The target was a bacterial DUF433 domain-containing protein: MTLHERIVRDPVICGGQPTFRGTRVLLRTVLGYLAHGERTETLLSDFPTLTEDDVRAAIAFAAASAAEDLPAPPPAPKDLKVA

We started from this antibody Fv, its heavy (H:) and light (L:) chains each numbered sequentially: VH: QVQLVQSGAEVKKPGSSVKVSCKASGYSIKLRAMHWVRQAPGQGLEWIGYILLLQGSIEYNQKFKDKATITADESTNTAYMELSSLRSEDTAVYYCARLSLYVHYWGQGTLVTVSS VL: DIQMTQSPSTLSASVGDRVTITCSASSSVKYLHWYQQKPGKAPKLLIYTASNLASGVPARFSGSGSGTEFTLTISSLQPDDFATYYCHQYDIFSSTFGQGTKVEVK

Co-folded model of the target and the binder:
């Protein structure tokens, strides 16, 4: 799974806001958490449904947005179970 | 070091309400979910719900959806849980807790006694 | 919702006994924890993620299992170990506890 595939929109999850695939964790939550200066290890302890690749995907998304090159997050797969 | 300090014990009459506080120190309650759990006398632990300010989310165990209201005040670093329409079966020790994968922090508990 | 069932509900034991408590989940659990609780006190974390000892927990405690079946073992029961034990499944948006196992003096 590529990094950009890890961030999705599903209308019934968090109002369709960008979330990490298979979770109810918002992209902005992870970015806000990291902006408070916390370590990735601590983040993953507080958000155990996430992986290191999800954190890298969040940072990649922010980098692309800063470059004004960010694509729209894809819809979540219909059969994806959400933790 | 992380510490959760809850408000003191309460004795309430049926039909009234109570608001339990949980003041956190050693971290910002904005960043991490704060959970509430109760334990009736001689019974097991029951999860009530959580608040996560950073995500703007509050969710409840269905059993407590019409009983409990969870809030938080970032400026005082304090979470709150209000119980409404109290009944004798709401007599319990109520805990706030910060839960993570490796480390769990619990308040000391607040006894709420509902009796006429 | 995941349901967690512990066995036994109550266990009578003597100091020095090997004690085994099981926890069965209604569906697969990725992260399972064990707590110890004494009367009038908040739960204390013993084992995190099925098999890892929490800080300051004696080596006589151990955990094992995965998926739906988990075990807490006390290799040689000590006087301080008479307490109630809970298995616990946690994610950031919900939490589920087993009904508890009381370990009491035989």
């Amino acid at each position: 799974m590529t990094l950009h595939e890890r961030i999705v929109r599903d209308p019934v999850i968090c109002g369709g806001q960008p979330t990490f695939r298979g979770t109810r964790v918002l992209l902005r939550t992870v970015l806000g958490y990291l902006a408070h200066g916390e370590r990735t290890e601590t983040l993953l302890s507080d958000f155990p449904t996430l992986t290191e690749d999800d954190v890298r995907a969040a940072i990649a998304f922010a980098a692309a947005s800063a470059a004004e090159d960010l694509p729209a997050p894809p819809p979540a797969p219909k059969d994806l179970k959400v933790a | 070091q992380v510490q959760l300090v809850q408000s003191g014990a309460e004795v309430k009459k049926p039909g009234s309400s109570v608001k339990v506080s949980c003041k956190a120190s050693g971290y910002s309650i904005k960043l991490r979910a704060m959970h509430w759990v109760r334990q009736a006398p001689g019974q097991g632990l029951e999860w009530i719900g959580y608040i996560l300010l950073l995500q703007g989310s509050i969710e409840y165990n269905q059993k407590f959806k019409d009983k409990a209201t969870i809030t938080a005040d970032e400026s005082t670093n304090t979470a709150y849980m209000e119980l409404s329409s109290l009944r004798s079966e709401d007599t319990a020790v109520y805990y706030c807790a910060r839960l993570s994968l490796y480390v769990h922090y619990w308040g000391q508990g607040t006894l709420v006694t509902v009796s006429s | 919702d995941i349901q967690m069932t512990q066995s036994p509900s109550t266990l009578s034991a003597s100091v020095g006994d090997r004690v085994t408590i099981t926890c069965s989940a209604s569906s697969s659990v990725k992260y399972l924890h064990w707590y110890q609780q004494k009367p009038g006190k908040a739960p204390k974390l013993l084992i995190y993620t099925a098999s890892n000892l929490a800080s300051g927990v004696p080596a006589r405690f151990s955990g094992s299992g995965s998926g739906t079946e988990f075990t807490l073992t006390i290799s040689s029961l000590q006087p301080d170990d008479f307490a109630t034990y809970y298995c616990h499944q946690y994610d950031i948006f919900s939490s589920t506890f087993g009904q508890g196992t009381k370990v009491e003096v035989k």

Every structure and every effect on binding here was computed rather than measured.

The first variant combined R to K at position H:32, L to V at position H:52 and F to W at position L:93. It was predicted to associate about as readily as the starting design, which remained the current lead. H:K32 kept the salt bridge to target E38 but lost the one to D46 and the hydrogen bond to Y33. The shorter H:V52 no longer reached target F47, while L:W93 lay against target R24 and V25, as phenylalanine had.

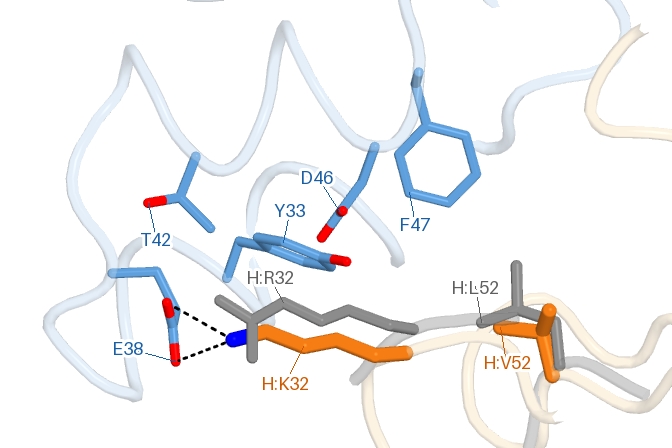
R to K at H:32 and L to V at H:52 near target Y33, E38, D46 and F47, with old side chains gray, new ones orange and target residues blue. Only one of the repeated predictions is pictured each time, with dashes for its possible hydrogen bonds; the text counts only contacts that most of the models share.

Next came I to R at position L:92 and F to A at position L:93. Modeling suggested a large loss of affinity. The original side chains had covered target F47, R24 and V25, and the variant could not be placed reliably. Adding a charge beside F47 while removing a ring may have spoiled a hydrophobic patch.

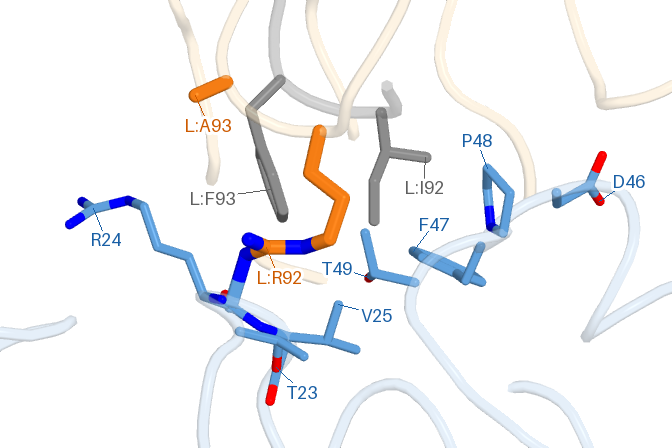
I to R at L:92 and F to A at L:93, with target R24, V25 and F47.

We then took F to A at position L:93 alone. The computed verdict was reduced binding. Alanine still touched target R24 but lost V25, which L:I92 picked up. A methyl group apparently could not replace the ring's surface.

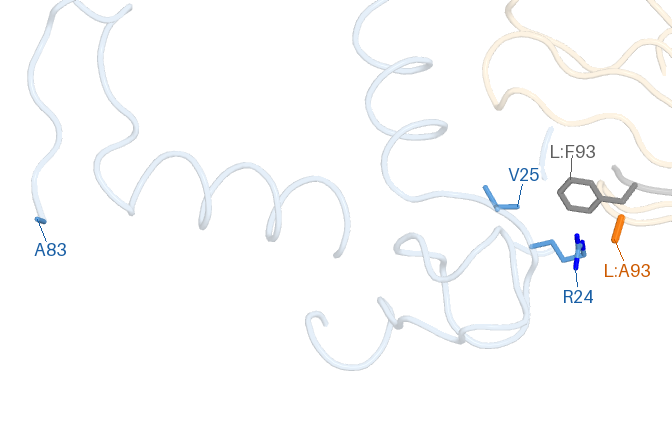
F to A at L:93, with target R24 and V25.

Incorporating Q to Y at position H:55 was predicted to reduce affinity sharply. Glutamine had hydrogen-bonded to target T29 and the backbone of R24 and L26. Tyrosine gave no dependable pose, perhaps because a bulky ring could not reproduce the amide's bonds.

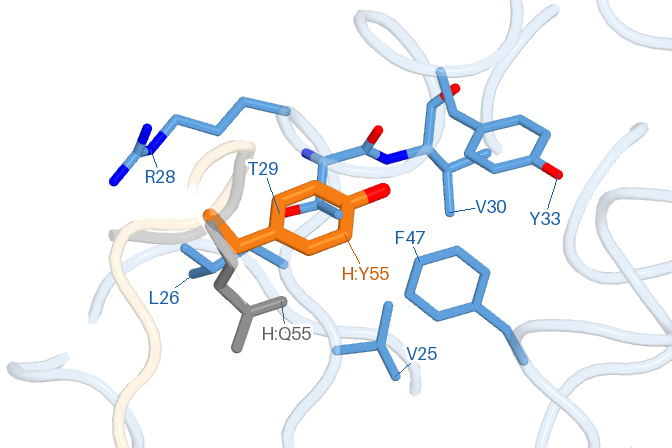
Q to Y at H:55, laid onto the earlier pose, with target L26, R28 and T29.

Another variant joined L to E at position H:31, Y to R at position L:31 and Y to R at position L:90. All told, it was expected to bind far more weakly, and its placement was uncertain. H:L31 had rested against target Y33, H36 and E38, and both tyrosines against P48. Glutamate may have repelled E38, and arginines may have covered proline poorly.

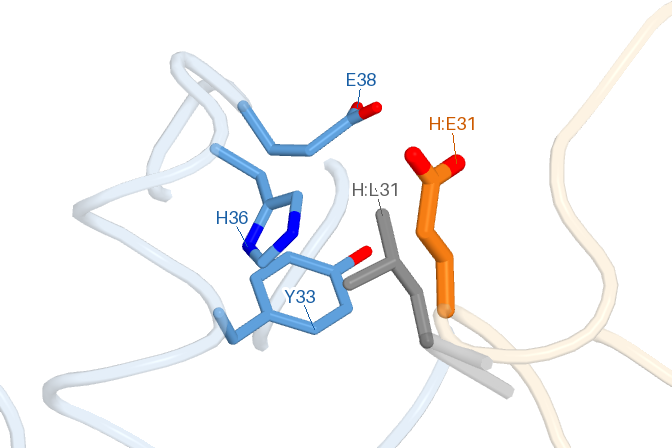
L to E at H:31, laid onto the earlier pose, with target Y33, H36 and E38.

With L to F at position H:31 and S to L at position H:100, the binder was predicted to associate about as readily as the current lead. The pose moved, leaving H:F31 against target H36 alone. H:L100 gave up serine's hydrogen bond to target S45 and only grazed E38 and T42. New contacts, including H:L101 with target E41, may have compensated.

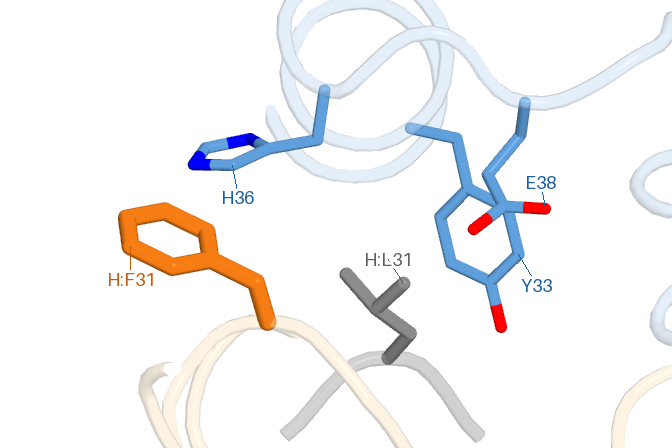
L to F at H:31, with target Y33, H36 and E38.

We also paired L to F at position H:31 with R to L at position H:98. Modeling suggested that the binder roughly retained its affinity. In a shifted pose, H:F31 met target G32 and H36, and H:Y27 hydrogen-bonded to E38. The H:98 salt bridge to target D46 disappeared, so it seemed dispensable in this setting.

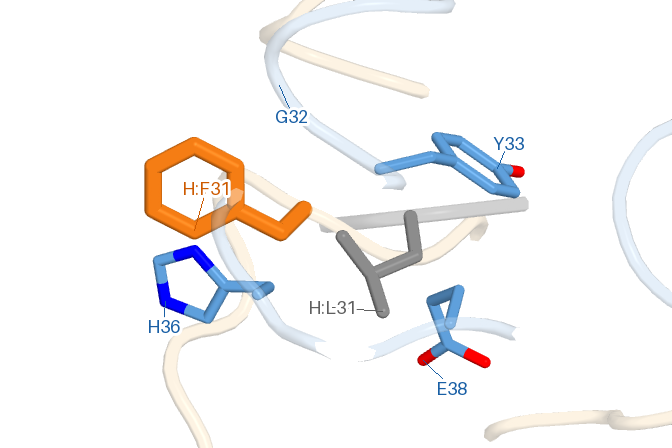
L to F at H:31, with target G32, Y33 and H36.

For R to K at position H:32 with G to D at position H:56, the computed verdict was improved binding, and this became the current lead. Lysine kept arginine's hydrogen bond to target Y33 and salt bridges to E38 and D46. Where glycine had made no lasting contact, aspartate paired with target R28. That added bridge was a plausible cause, though neither edit was tested alone.

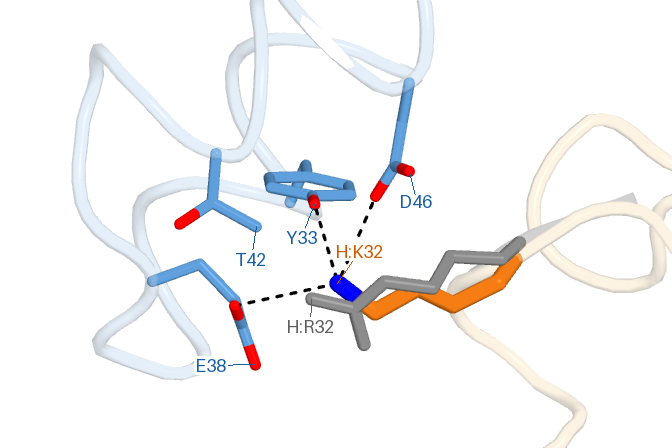
R to K at H:32, with target Y33, E38 and D46.

Incorporating Y to N at position H:102, Y to W at position L:31 and F to W at position L:93 was predicted to boost affinity, and all three were carried forward. H:N102 hydrogen-bonded to target S45, which tyrosine had simply leaned against. L:W31 lost a hydrogen bond to the backbone of target P48 but covered both P48 and T49. L:W93 stayed on target R24 and V25. A polar partner for serine and broader rings could each have helped.

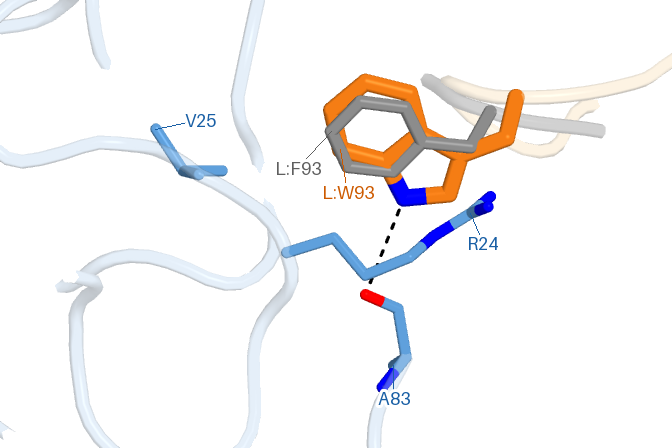
F to W at L:93, with target R24 and V25.

The next variant carried K to A at position H:30 and W to F at position L:93. All told, it was expected to bind more weakly. Lysine had only brushed target H36, alanine made no stable contact, and phenylalanine kept tryptophan's partners, R24 and V25. The contacts offered little explanation.

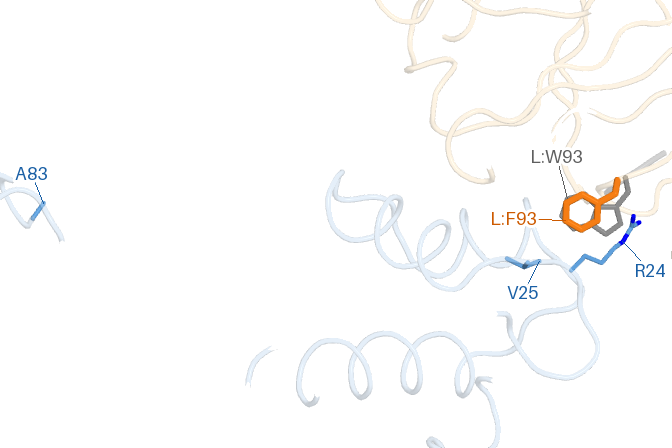
W to F at L:93, with target R24 and V25.

With L to G at position H:54 and K to F at position L:30, the binder was predicted to associate far less readily than the current lead. No reliable pose emerged. H:L54 had lain along target T29, G32 and Y33, whereas L:K30 had merely skimmed T49 and A83. Stripping the side chain from that helix contact seemed the likelier cause, but the edits were not separated.

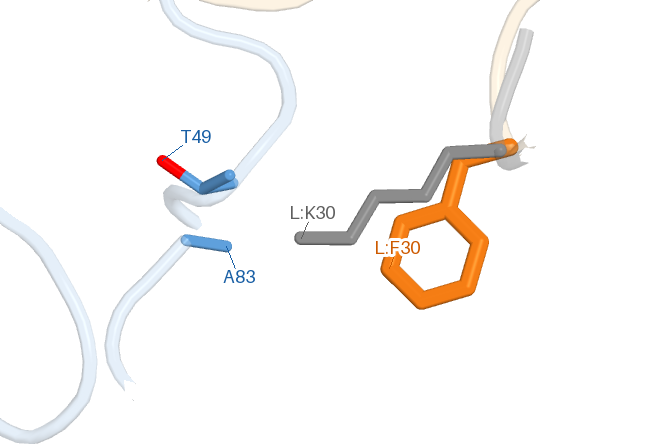
K to F at L:30, laid onto the earlier pose, with target T49 and A83.

Then came K to L at position H:32 and W to I at position L:31. Modeling suggested that the binder lost much of its affinity. The pose shifted, and H:L32 touched target Y33, H36 and E38 but could form neither of lysine's salt bridges. L:I31 left target P48 and T49 and scarcely reached S45. Losing the charge, the ring or both could have been responsible.

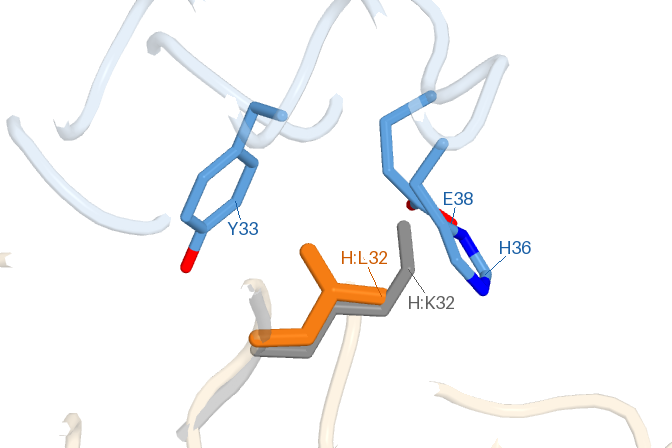
K to L at H:32, with the old binder laid onto the new pose, beside target Y33, H36 and E38.

For Q to E at position H:55 with I to Q at position L:92, the computed verdict was greatly reduced binding, with no trustworthy pose. Glutamate has glutamine's shape but cannot donate hydrogen bonds, which probably mattered beside the backbone of target R24 and L26. The other edit put a polar group where isoleucine had contacted target F47, P48 and T49.

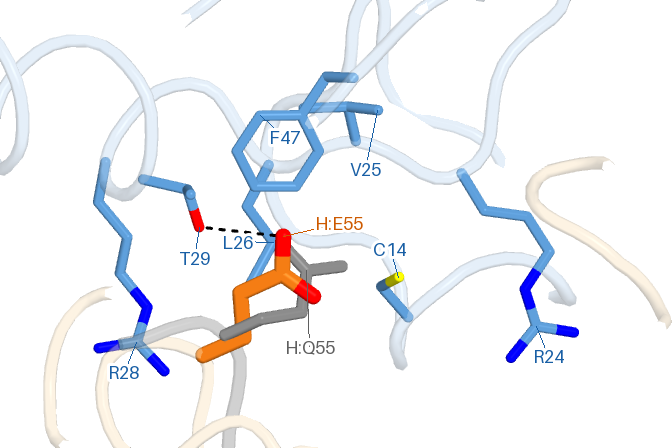
Q to E at H:55, with target R24, L26 and T29.

Incorporating K to R at position H:32 and W to F at position L:93 was predicted to reduce affinity, so both reversions were dropped. Arginine preserved the bonds to target Y33, E38 and D46, and phenylalanine still met R24 and V25. The contacts did not explain the decline, although this was the second setback involving the smaller ring.

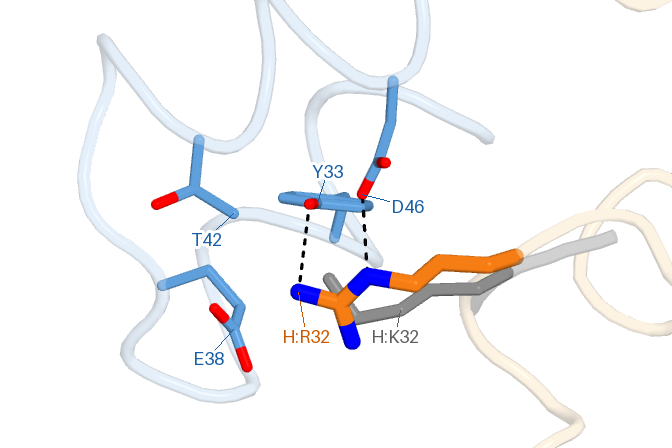
K to R at H:32, with target Y33, E38 and D46.

We next made L to I at position H:54. All told, this variant was expected to bind more strongly, and it became the current lead. Isoleucine kept the backbone hydrogen bond to target R28 and the contact with T29, but leaned on R28 instead of G32 and Y33. H:L31 gained contact with G32 and a backbone hydrogen bond to Y33, while H:K32 lost its hydrogen bond to Y33. Branching nearer the backbone may have let both loops settle better against the helix.

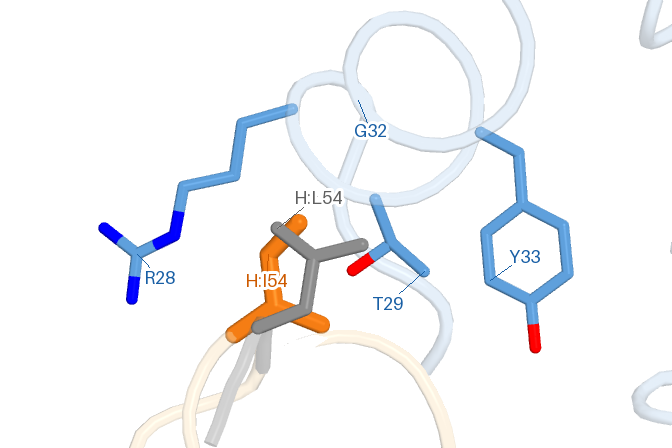
L to I at H:54, with target R28, T29, G32 and Y33.

With L to Y at position H:31, the binder was predicted to associate less readily than the current lead. Tyrosine kept leucine's contacts with target G32, Y33 and H36. Elsewhere, some contacts formed, but H:I54 left target R28 and H:R98 lost its bridge to D46. Since phenylalanine had been tolerated in earlier combinations, bulk alone was not a clear explanation.

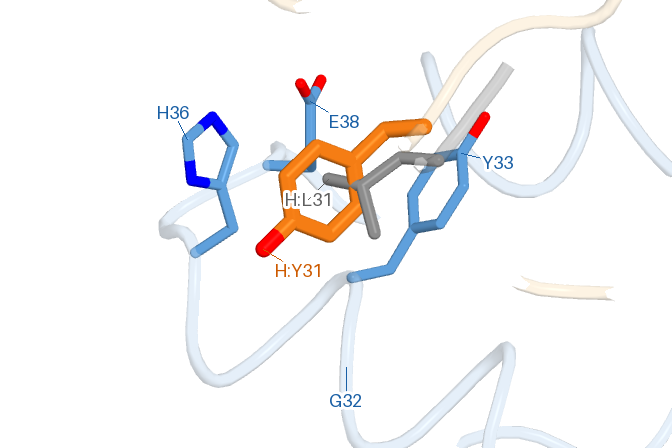
L to Y at H:31, with target G32, Y33 and H36.

Another variant combined K to R at position H:32 with I to L at position H:54. Modeling suggested a steep loss of affinity, even though arginine added bonds to target Y33 and D46. Leucine returned to target G32 and Y33, and H:L31 lost its G32 contact and backbone bond to Y33. Undoing the isoleucine arrangement probably contributed, and arginine may have too.

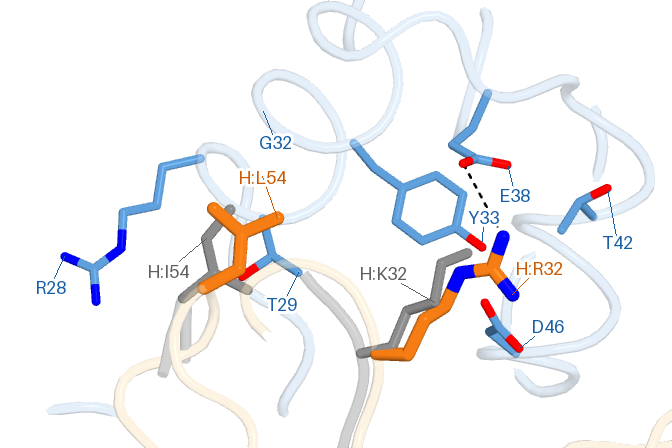
K to R at H:32 and I to L at H:54, with target R28, Y33, E38 and D46.

For S to A at position H:100 with Y to W at position L:90, the computed verdict was improved binding, and both were kept. Alanine gave up the hydrogen bond to target S45 but stayed against D46. L:W90 sat on target P48, which tyrosine had by then only grazed. Better ring contact with proline may have outweighed the lost bond.

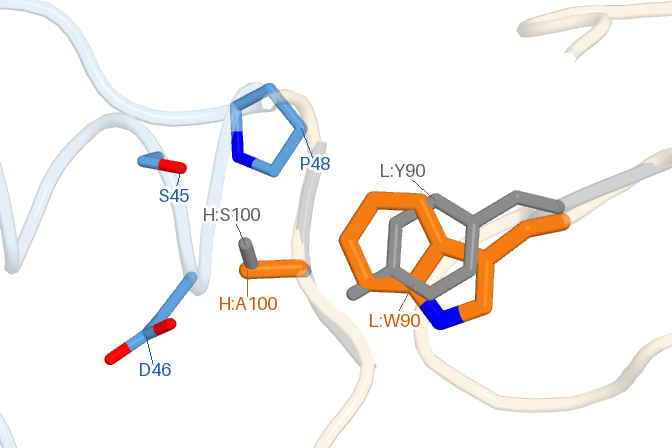
S to A at H:100 and Y to W at L:90, with target S45, D46 and P48.

That variant was the best overall, with a confidently modeled interface and far better predicted binding than the start: VH: QVQLVQSGAEVKKPGSSVKVSCKASGYSIKLKAMHWVRQAPGQGLEWIGYILLIQDSIEYNQKFKDKATITADESTNTAYMELSSLRSEDTAVYYCARLALNVHYWGQGTLVTVSS VL: DIQMTQSPSTLSASVGDRVTITCSASSSVKWLHWYQQKPGKAPKLLIYTASNLASGVPARFSGSGSGTEFTLTISSLQPDDFATYYCHQWDIWSSTFGQGTKVEVK

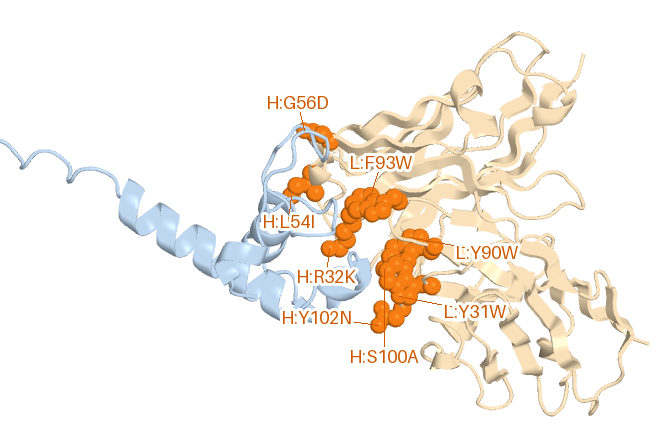
The final complex, with the target pale blue, the binder pale orange and side chains that differ from the start as orange spheres.

So what did this target want? Along its R28 to H36 helix, the predictions favored aliphatic side chains, with isoleucine over leucine at H:54 and leucine over tyrosine at H:31. Beside them, they favored the amide of H:Q55, bonding to target T29 and the R24 and L26 backbone.

The favored design also matched charges: H:K32 faced target E38 and D46, H:D56 faced R28, and H:E59, never varied, faced R24. Target S45 took hydrogen bonds from H:N102 and the H:L101 backbone. Tryptophans at L:31 and L:90 covered target P48, L:I92 and H:L52 met F47, and L:W93 spanned R24, V25 and F47. Many of these choices were supported only in combination.

The predictions argued most directly against tyrosine at H:55 or H:31 and alanine at L:93. From combined edits, they also cautioned against glutamate at H:55, glycine at H:54, removing the charge at H:32, and putting charged or polar side chains in place of the hydrophobic ones around target F47 and P48.